User: The target is a DUF2922 domain-containing protein: METLRYTYLYEVISTGEKSEFSQMATSKEEAAALIVARIADLEFTGEEDIKLGDLIAISKQVGDNYVACEGCAS
The starting antibody Fv is: VH: EVQLVQSGAEVKKPGESLKISCKGSGYTFTRYIIGWVRQMPGKGLEWMGIINPTNSQIRYSPSFQGQVTISADKSISTAYLQWSSLKASDTAMYYCARIEKIRIGNDFWGQGTLVTVSS VL: DIVMTQSPDSLAVSLGERATINCKSSQSLYYDGNGKNYLAWYQQKPGQPPKLLIYWASTRESGVPDRFSGSGSGTDFTLTISSLQAEDVAVYYCQQSYSWPLTFGQGTKVEIK

Predicted structure:
């Protein structure tokens, strides 16, 4: 399984903060779960307080950079 | 302009109670976690605990669990730190600070409240 | 708890010379998911609250002079003041924000001479 970088939009419900967060994972479902857990920890709140939005990018490491990976997610 | 304004210095005796305050202004109070930091005379900085003002969720550092109470009143944009029975070892400077997004640091701090506890 | 250890405890540096402060964490502060190191540096002058200088190990906070720089990754981090000025006399703290409880290093006092 290939590890890619998945970028999701999110909202912290209690504070109304909206942003994006990236996560290396082997699937978009794994990335989603890891992102929710990490943001909840970083925001000192529960996972139920994190509303995950759209997946807005998938990228692949090439050298020291990340480039868009069109067609990588199926 | 973002400000965190703390209540004034306190001189107390052991066994007395105390509640100090931290009022936020110039920003939406409920958008940010507020925390309390202790600095004992001549010593370094220690996180005591944090509170989410919207839902009153609190985390204490282990050494402060059960030693103090952190609370907030979001209707007046104010966080509190309180002791039910002060000890001489509670003599310190107490800062409140706003937790920046995605825990990147603490850019806004209150001016500090000096608490002196002596017989 | 993640223990933060600074070195040296105190440092004397001539005006215009380089000051170097090291910070070591008991666990990695590098988050693989987004590539960030959750390490900050603060400056504290007597009678004042701490002032944020650096976050994510190497990003300067707005308004911080470019003579302050942060470097390092994982468990080993460095704050460098490239040309010490008189107003830089203070105690400097590193802090991890990787996980709760947030913890500070013990501080490094920087003096002229």
């Amino acid at each position: 399984m290939e590890t890619l970088r998945y970028t999701y939009l999110y909202e912290v419900i209690s504070t109304g903060e909206k942003s994006e967060f990236s996560q290396m994972a082997t699937s978009k479902e794994e990335a989603a779960a890891l992102i929710v857990a990490r943001i909840a920890d970083l925001e000192f709140t529960g996972e139920e307080d994190i509303k995950l939005g759209d997946l807005i990018a998938i990228s692949k490491q090439v050298g020291d950079n990340y480039v868009a990976c069109e067609g990588c997610a199926s | 302009e973002v400000q965190l304004v703390q209540s004034g210095a306190e001189v107390k005796k052991p066994g007395e109670s105390l509640k100090i305050s931290c009022k936020g202004s110039g920003y939406t109070f409920t958008r940010y976690i507020i925390g309390w930091v202790r600095q004992m005379p001549g010593k370094g900085l220690e996180w005591m605990g944090i509170i989410n003002p919207t839902n009153s969720q609190i985390r204490y550092s282990p050494s402060f669990q059960g030693q103090v109470t952190i609370s907030a009143d979001k209707s007046i944009s104010t966080a509190y730190l309180q002791w039910s029975s002060l000890k001489a070892s509670d003599t310190a400077m107490y800062y409140c600070a706003r937790i920046e997004k995605i825990r990147i640091g603490n850019d806004f701090w209150g001016q500090g409240t000096l608490v002196t506890v002596s017989s | 708890d993640i223990v933060m250890t600074q070195s040296p405890d105190s440092l004397a540096v001539s005006l215009g010379e380089r000051a170097t402060i090291n910070c070591k964490s008991s666990q990695s502060l590098y988050y693989d998911g987004n590539g960030k190191n959750y390490l900050a540096w603060y400056q504290q002058k007597p009678g004042q609250p701490p002032k944020l200088l650096i976050y994510w190990a190497s990003t300067r906070e707005s308004g911080v002079p470019d003579r302050f720089s942060g470097s390092g990754s994982g468990t080993d981090f460095t704050l460098t003041i490239s040309s010490l000025q008189a107003e830089d006399v203070a105690v400097y703290y590193c802090q991890q924000s990787y996980s709760w409880p947030l913890t500070f290093g013990q501080g490094t006092k920087v003096e002229i001479k």
Where do they meet?

Advisor: Heavy I33, I50, R59 and I99 and light L102 surround target F44. Heavy R31 and R59 form salt bridges with target E17 and D41, while light tyrosines meet target F21, Q23, R38 and L42. Numbering is sequential along each chain. Nothing here is measured; structures and outcomes alike come from prediction.

User: What does heavy K101S with light G33Y/N34D do?

Advisor: It scores below the start. Heavy K101 grazes target E43, and the light CDR-L1 pair skims the strand around target S22. The candidate has no reliable pose, so the cause is unclear.

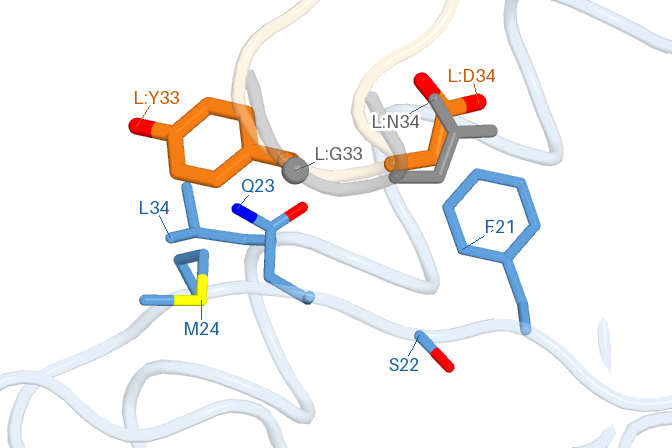
Light G33Y/N34D overlaid on the earlier pose near target F21 to M24, with old side chains gray, new ones orange and target residues blue. Here and below, any dashes link polar atoms that lie close in one sampled model; the text follows the consensus of the predictions, so the two can differ.

User: And heavy T30V/N52T with light Y98D?

Advisor: Computed binding goes down, and the pose is uncertain. The heavy positions contribute little beforehand, but light Y98 rests against target R38. Losing that ring may matter, even though aspartate offers a complementary charge.

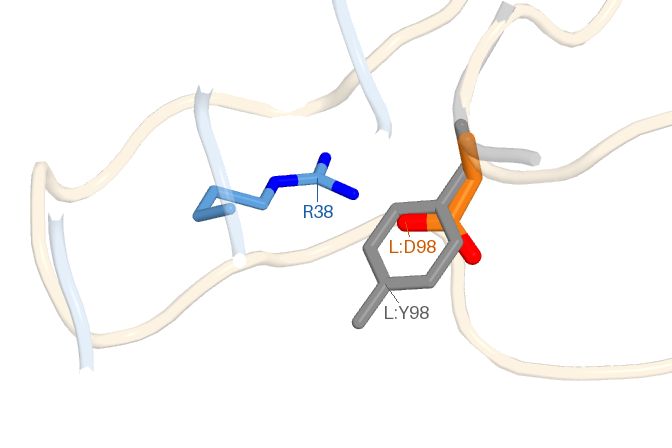
Light Y98D overlaid on the earlier pose beside target R38.

User: Heavy T30I/R103K with light Y38F?

Advisor: This scores below the start, without a dependable pose. Only light Y38 has a firm contact beforehand, with target L42. Phenylalanine removes just its hydroxyl, but the changes cannot be separated.

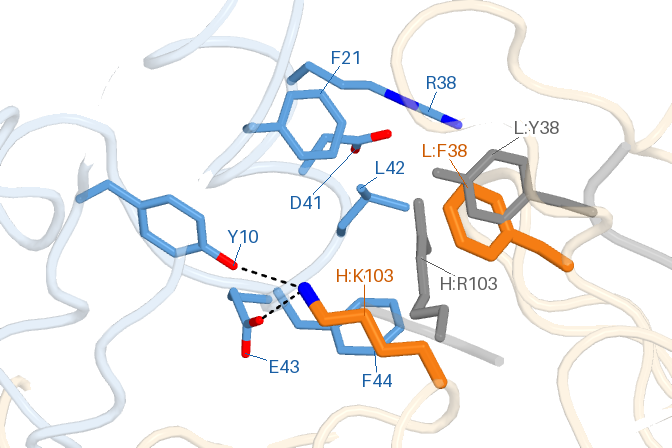
Heavy R103K and light Y38F near target R38 and D41 to F44.

User: What about heavy T54G/K101R/R103G?

Advisor: It scores about level, so the start remains the incumbent. Heavy R101 gains a salt bridge to target E17 as heavy R31 loses its own. Heavy G54 gives up target S14, while heavy I102 picks up target L42. The trades plausibly cancel.

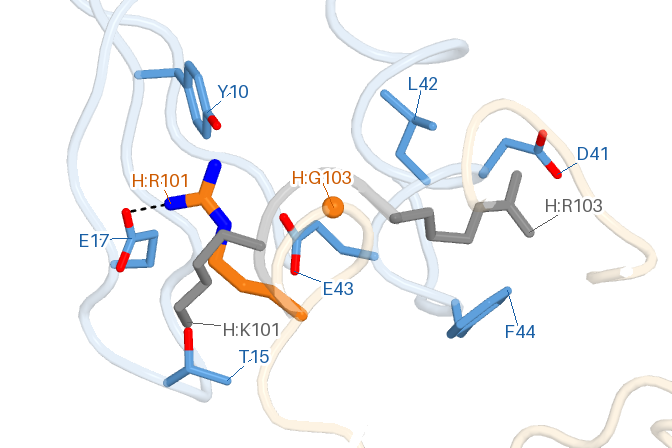
Heavy K101R/R103G near target E17 and D41 to F44.

User: Heavy T30N/N52H with light Y98W?

Advisor: Computed binding drops. Light Y98 is again replaced at target R38, this time by a larger ring, but with two companion changes and no trustworthy pose, the cause stays open.

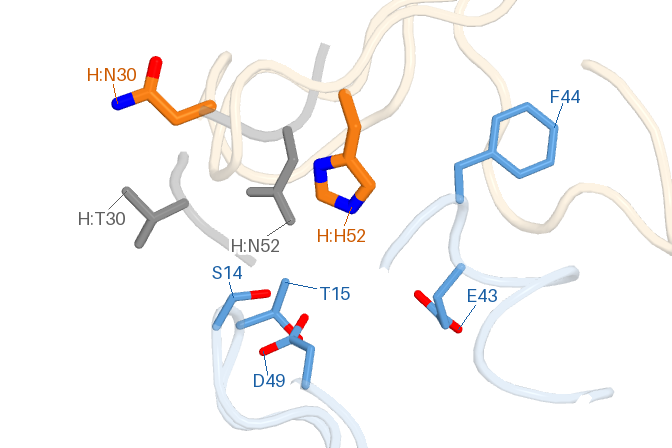
Heavy T30N/N52H near target S14, T15, E43 and F44.

User: How does heavy R31K/I33N/Q57K fare?

Advisor: It scores above the start and becomes the incumbent. In CDR-H1, heavy N33 exchanges packing on target F44 for a hydrogen bond to the target E43 backbone. In CDR-H2, heavy K57 goes from a glancing contact to lying against F44. These gains seem to outweigh the salt bridges lost at heavy 31 and 59.

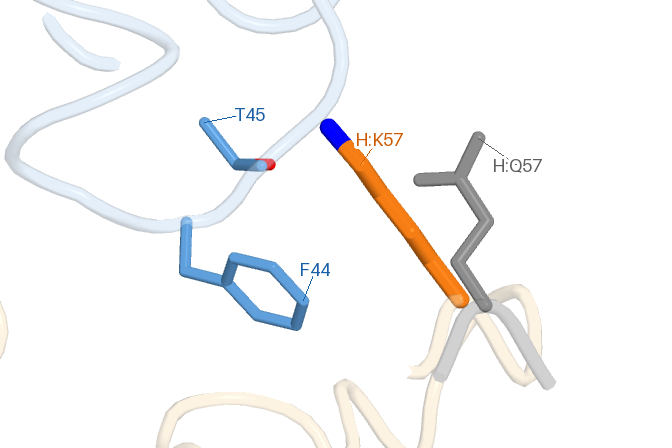
Heavy Q57K beside target F44 and T45, with the old binder overlaid on the new pose.

User: Light Y31W alone?

Advisor: Computed binding goes down. Tryptophan still covers target F21 and R38 but loses tyrosine's hydrogen bond to target Q23, suggesting the hydroxyl matters here.

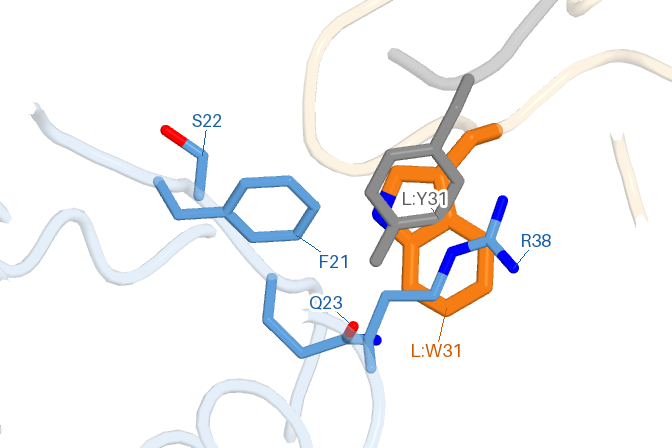
Light Y31W among target F21, Q23 and R38.

User: Heavy N33K/I58T/K101N?

Advisor: The candidate scores below the incumbent. Heavy K33 touches target F44 but drops the backbone hydrogen bond, and heavy N101 only brushes target E43, where lysine packs. The pose shifts: heavy R59 and R103 gain polar contacts, but light Y31 and Y98 lose their hydrogen bonds.

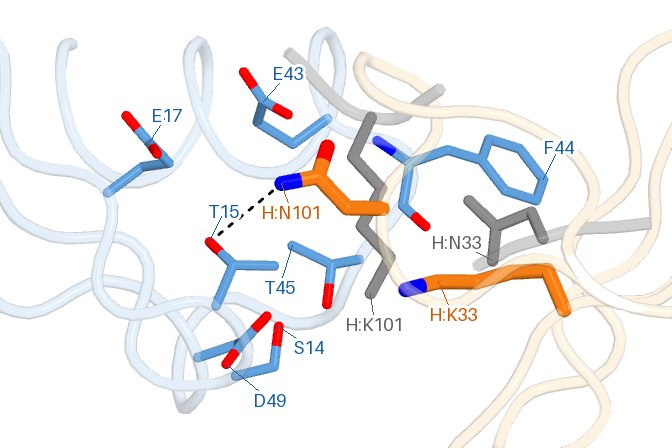
Heavy N33K/K101N near target E17, E43 and F44.

User: Heavy N52L with light G33Y/W100H?

Advisor: Computed binding falls sharply, and no pose is convincing. In the incumbent, heavy N52 hydrogen-bonds to the backbone of target F44, which a leucine side chain cannot do, and light W100 packs against F44. Either loss could contribute, as could bulk at light G33.

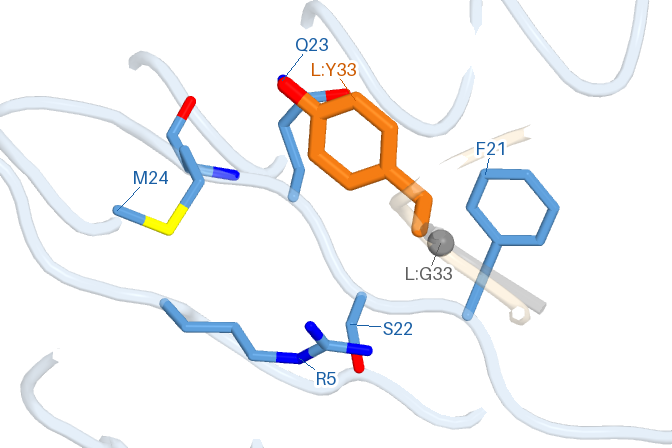
Light G33Y overlaid on the earlier pose near target R5 and S22.

User: What does heavy K101N do by itself?

Advisor: It scores far below the incumbent, with an unresolved pose. Lysine in this CDR-H3 position lies against acidic target E43, so a long, positive side chain is probably needed.

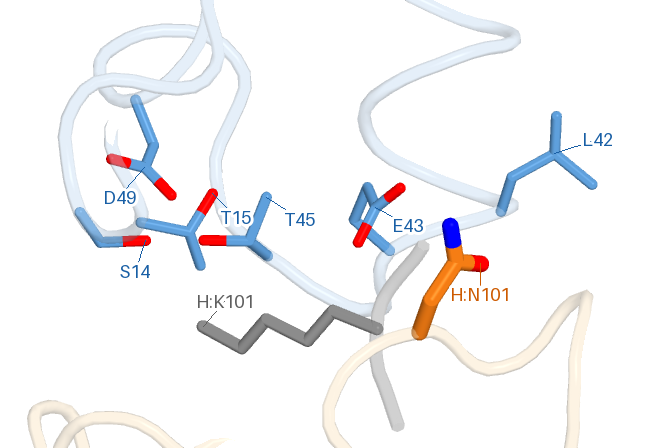
Heavy K101N overlaid on the earlier pose near target T15 and E43.

User: Light Y38W?

Advisor: Computed binding declines. Tyrosine sits against target L42, whereas tryptophan leaves it and only skims target R38. The larger ring apparently fits less well.

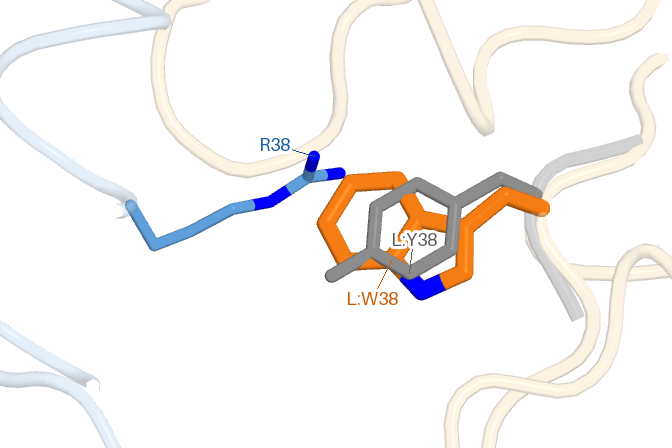
Light Y38W near target R38, with the old binder overlaid on the new pose.

User: Heavy K101R/I102R with light G35D?

Advisor: Computed binding goes up, giving a new incumbent. Heavy R101 keeps the packing on target E43 and adds a salt bridge. Light 35, previously out of contact, now pairs with target R5. Heavy R102 has no stable partner, while heavy K57 gains a hydrogen bond to the target T45 backbone. The charge pairs are plausible causes, though neither is isolated.

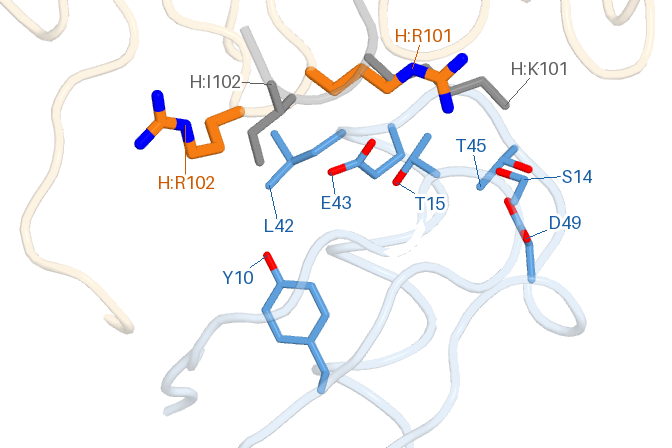
Heavy K101R/I102R near target Y10, L42 and E43.

User: Light L102Y?

Advisor: It scores below the incumbent. Neither residue holds a target contact, so the effect looks indirect: light W100 loses its hydrogen bonds to target D41, which heavy R59 now bridges.

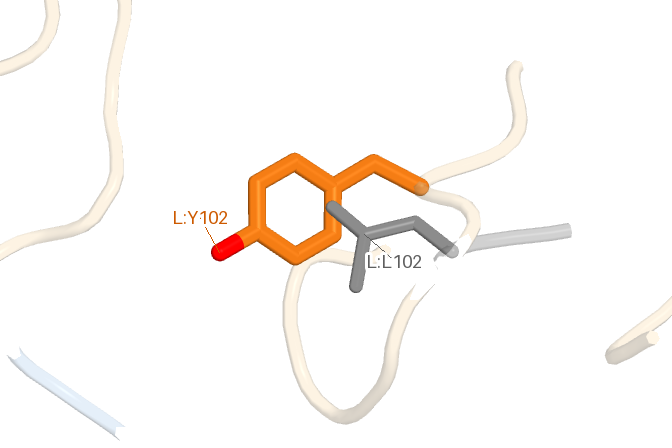
Light L102Y, with no target residue close enough to draw.

User: Light W100L?

Advisor: Computed binding rises, and this becomes the incumbent. In CDR-L3, leucine keeps the packing on target F44 but gives up tryptophan's hydrogen bonds to target D41. Heavy R103 now rests against D41, perhaps because the smaller side chain leaves room.

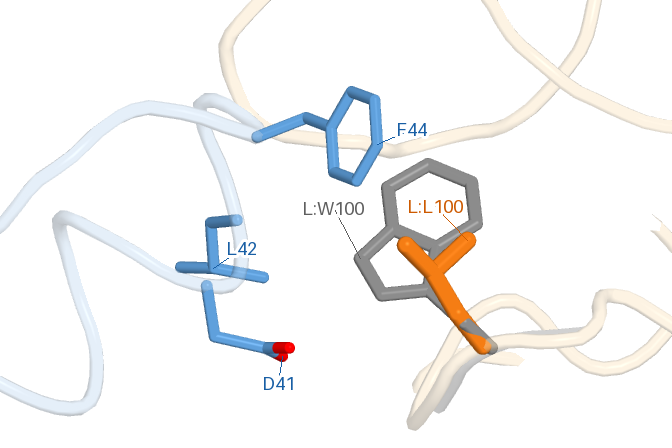
Light W100L beside target D41, L42 and F44.

User: Heavy T54D with light Y30L/N34D?

Advisor: This scores above the incumbent and replaces it. Light 34 goes from a faint contact to packing on target F21 and pairing backbones with target S22. Heavy D54 still just grazes target S14, and light 30 remains out of contact. Heavy K31 gains a hydrogen bond to target T15, and heavy R102 engages target F21 and E43. Credit is shared; light N34D also appears in an earlier losing candidate, so context may matter.

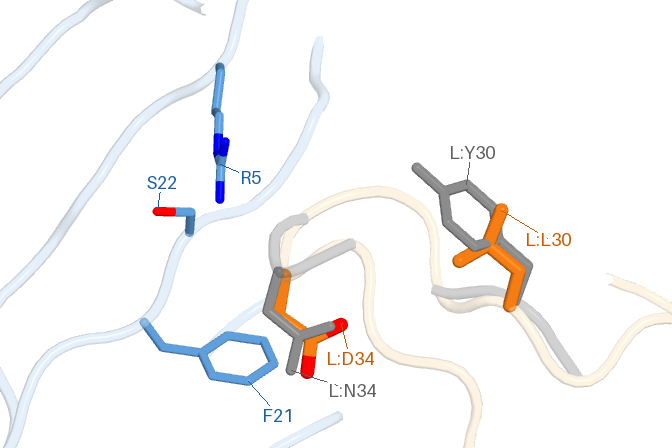
Light Y30L/N34D near target R5, F21 and S22.

User: Which design comes out on top?

Advisor: That last candidate, which scores far above the start and has a confidently predicted interface: VH: EVQLVQSGAEVKKPGESLKISCKGSGYTFTKYNIGWVRQMPGKGLEWMGIINPDNSKIRYSPSFQGQVTISADKSISTAYLQWSSLKASDTAMYYCARIERRRIGNDFWGQGTLVTVSS VL: DIVMTQSPDSLAVSLGERATINCKSSQSLLYDGDDKNYLAWYQQKPGQPPKLLIYWASTRESGVPDRFSGSGSGTDFTLTISSLQAEDVAVYYCQQSYSLPLTFGQGTKVEIK

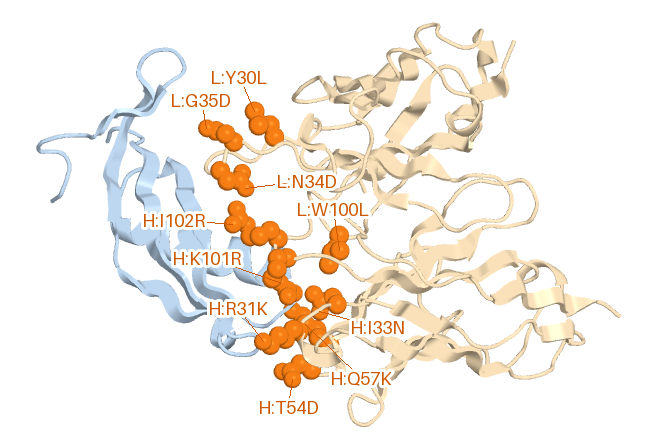
The final complex, target pale blue and binder pale orange, with side chains that differ from the start as orange spheres.

User: What does this target want from a binder?

Advisor: The predictions favor enclosing target F44 with heavy I50, light L100 and the long side chains of heavy K57 and R59, while asparagines at heavy 33 and 52 hydrogen-bond to that loop's backbone. Target E43 and D41 suit positive partners, heavy R101 and R103, and target R5 suits an acid, light D35. Light Y31 and Y38 cover target F21, Q23 and L42, while the backbones of light 32 to 34 and 98 engage the target's strands and R38.

They disfavor tryptophan at light 31 or 38, tyrosine at light 102, and losing the positive charge at heavy 101. Replacing light G33, light Y98 or heavy N52 also looks risky, though those changes appear only in combinations.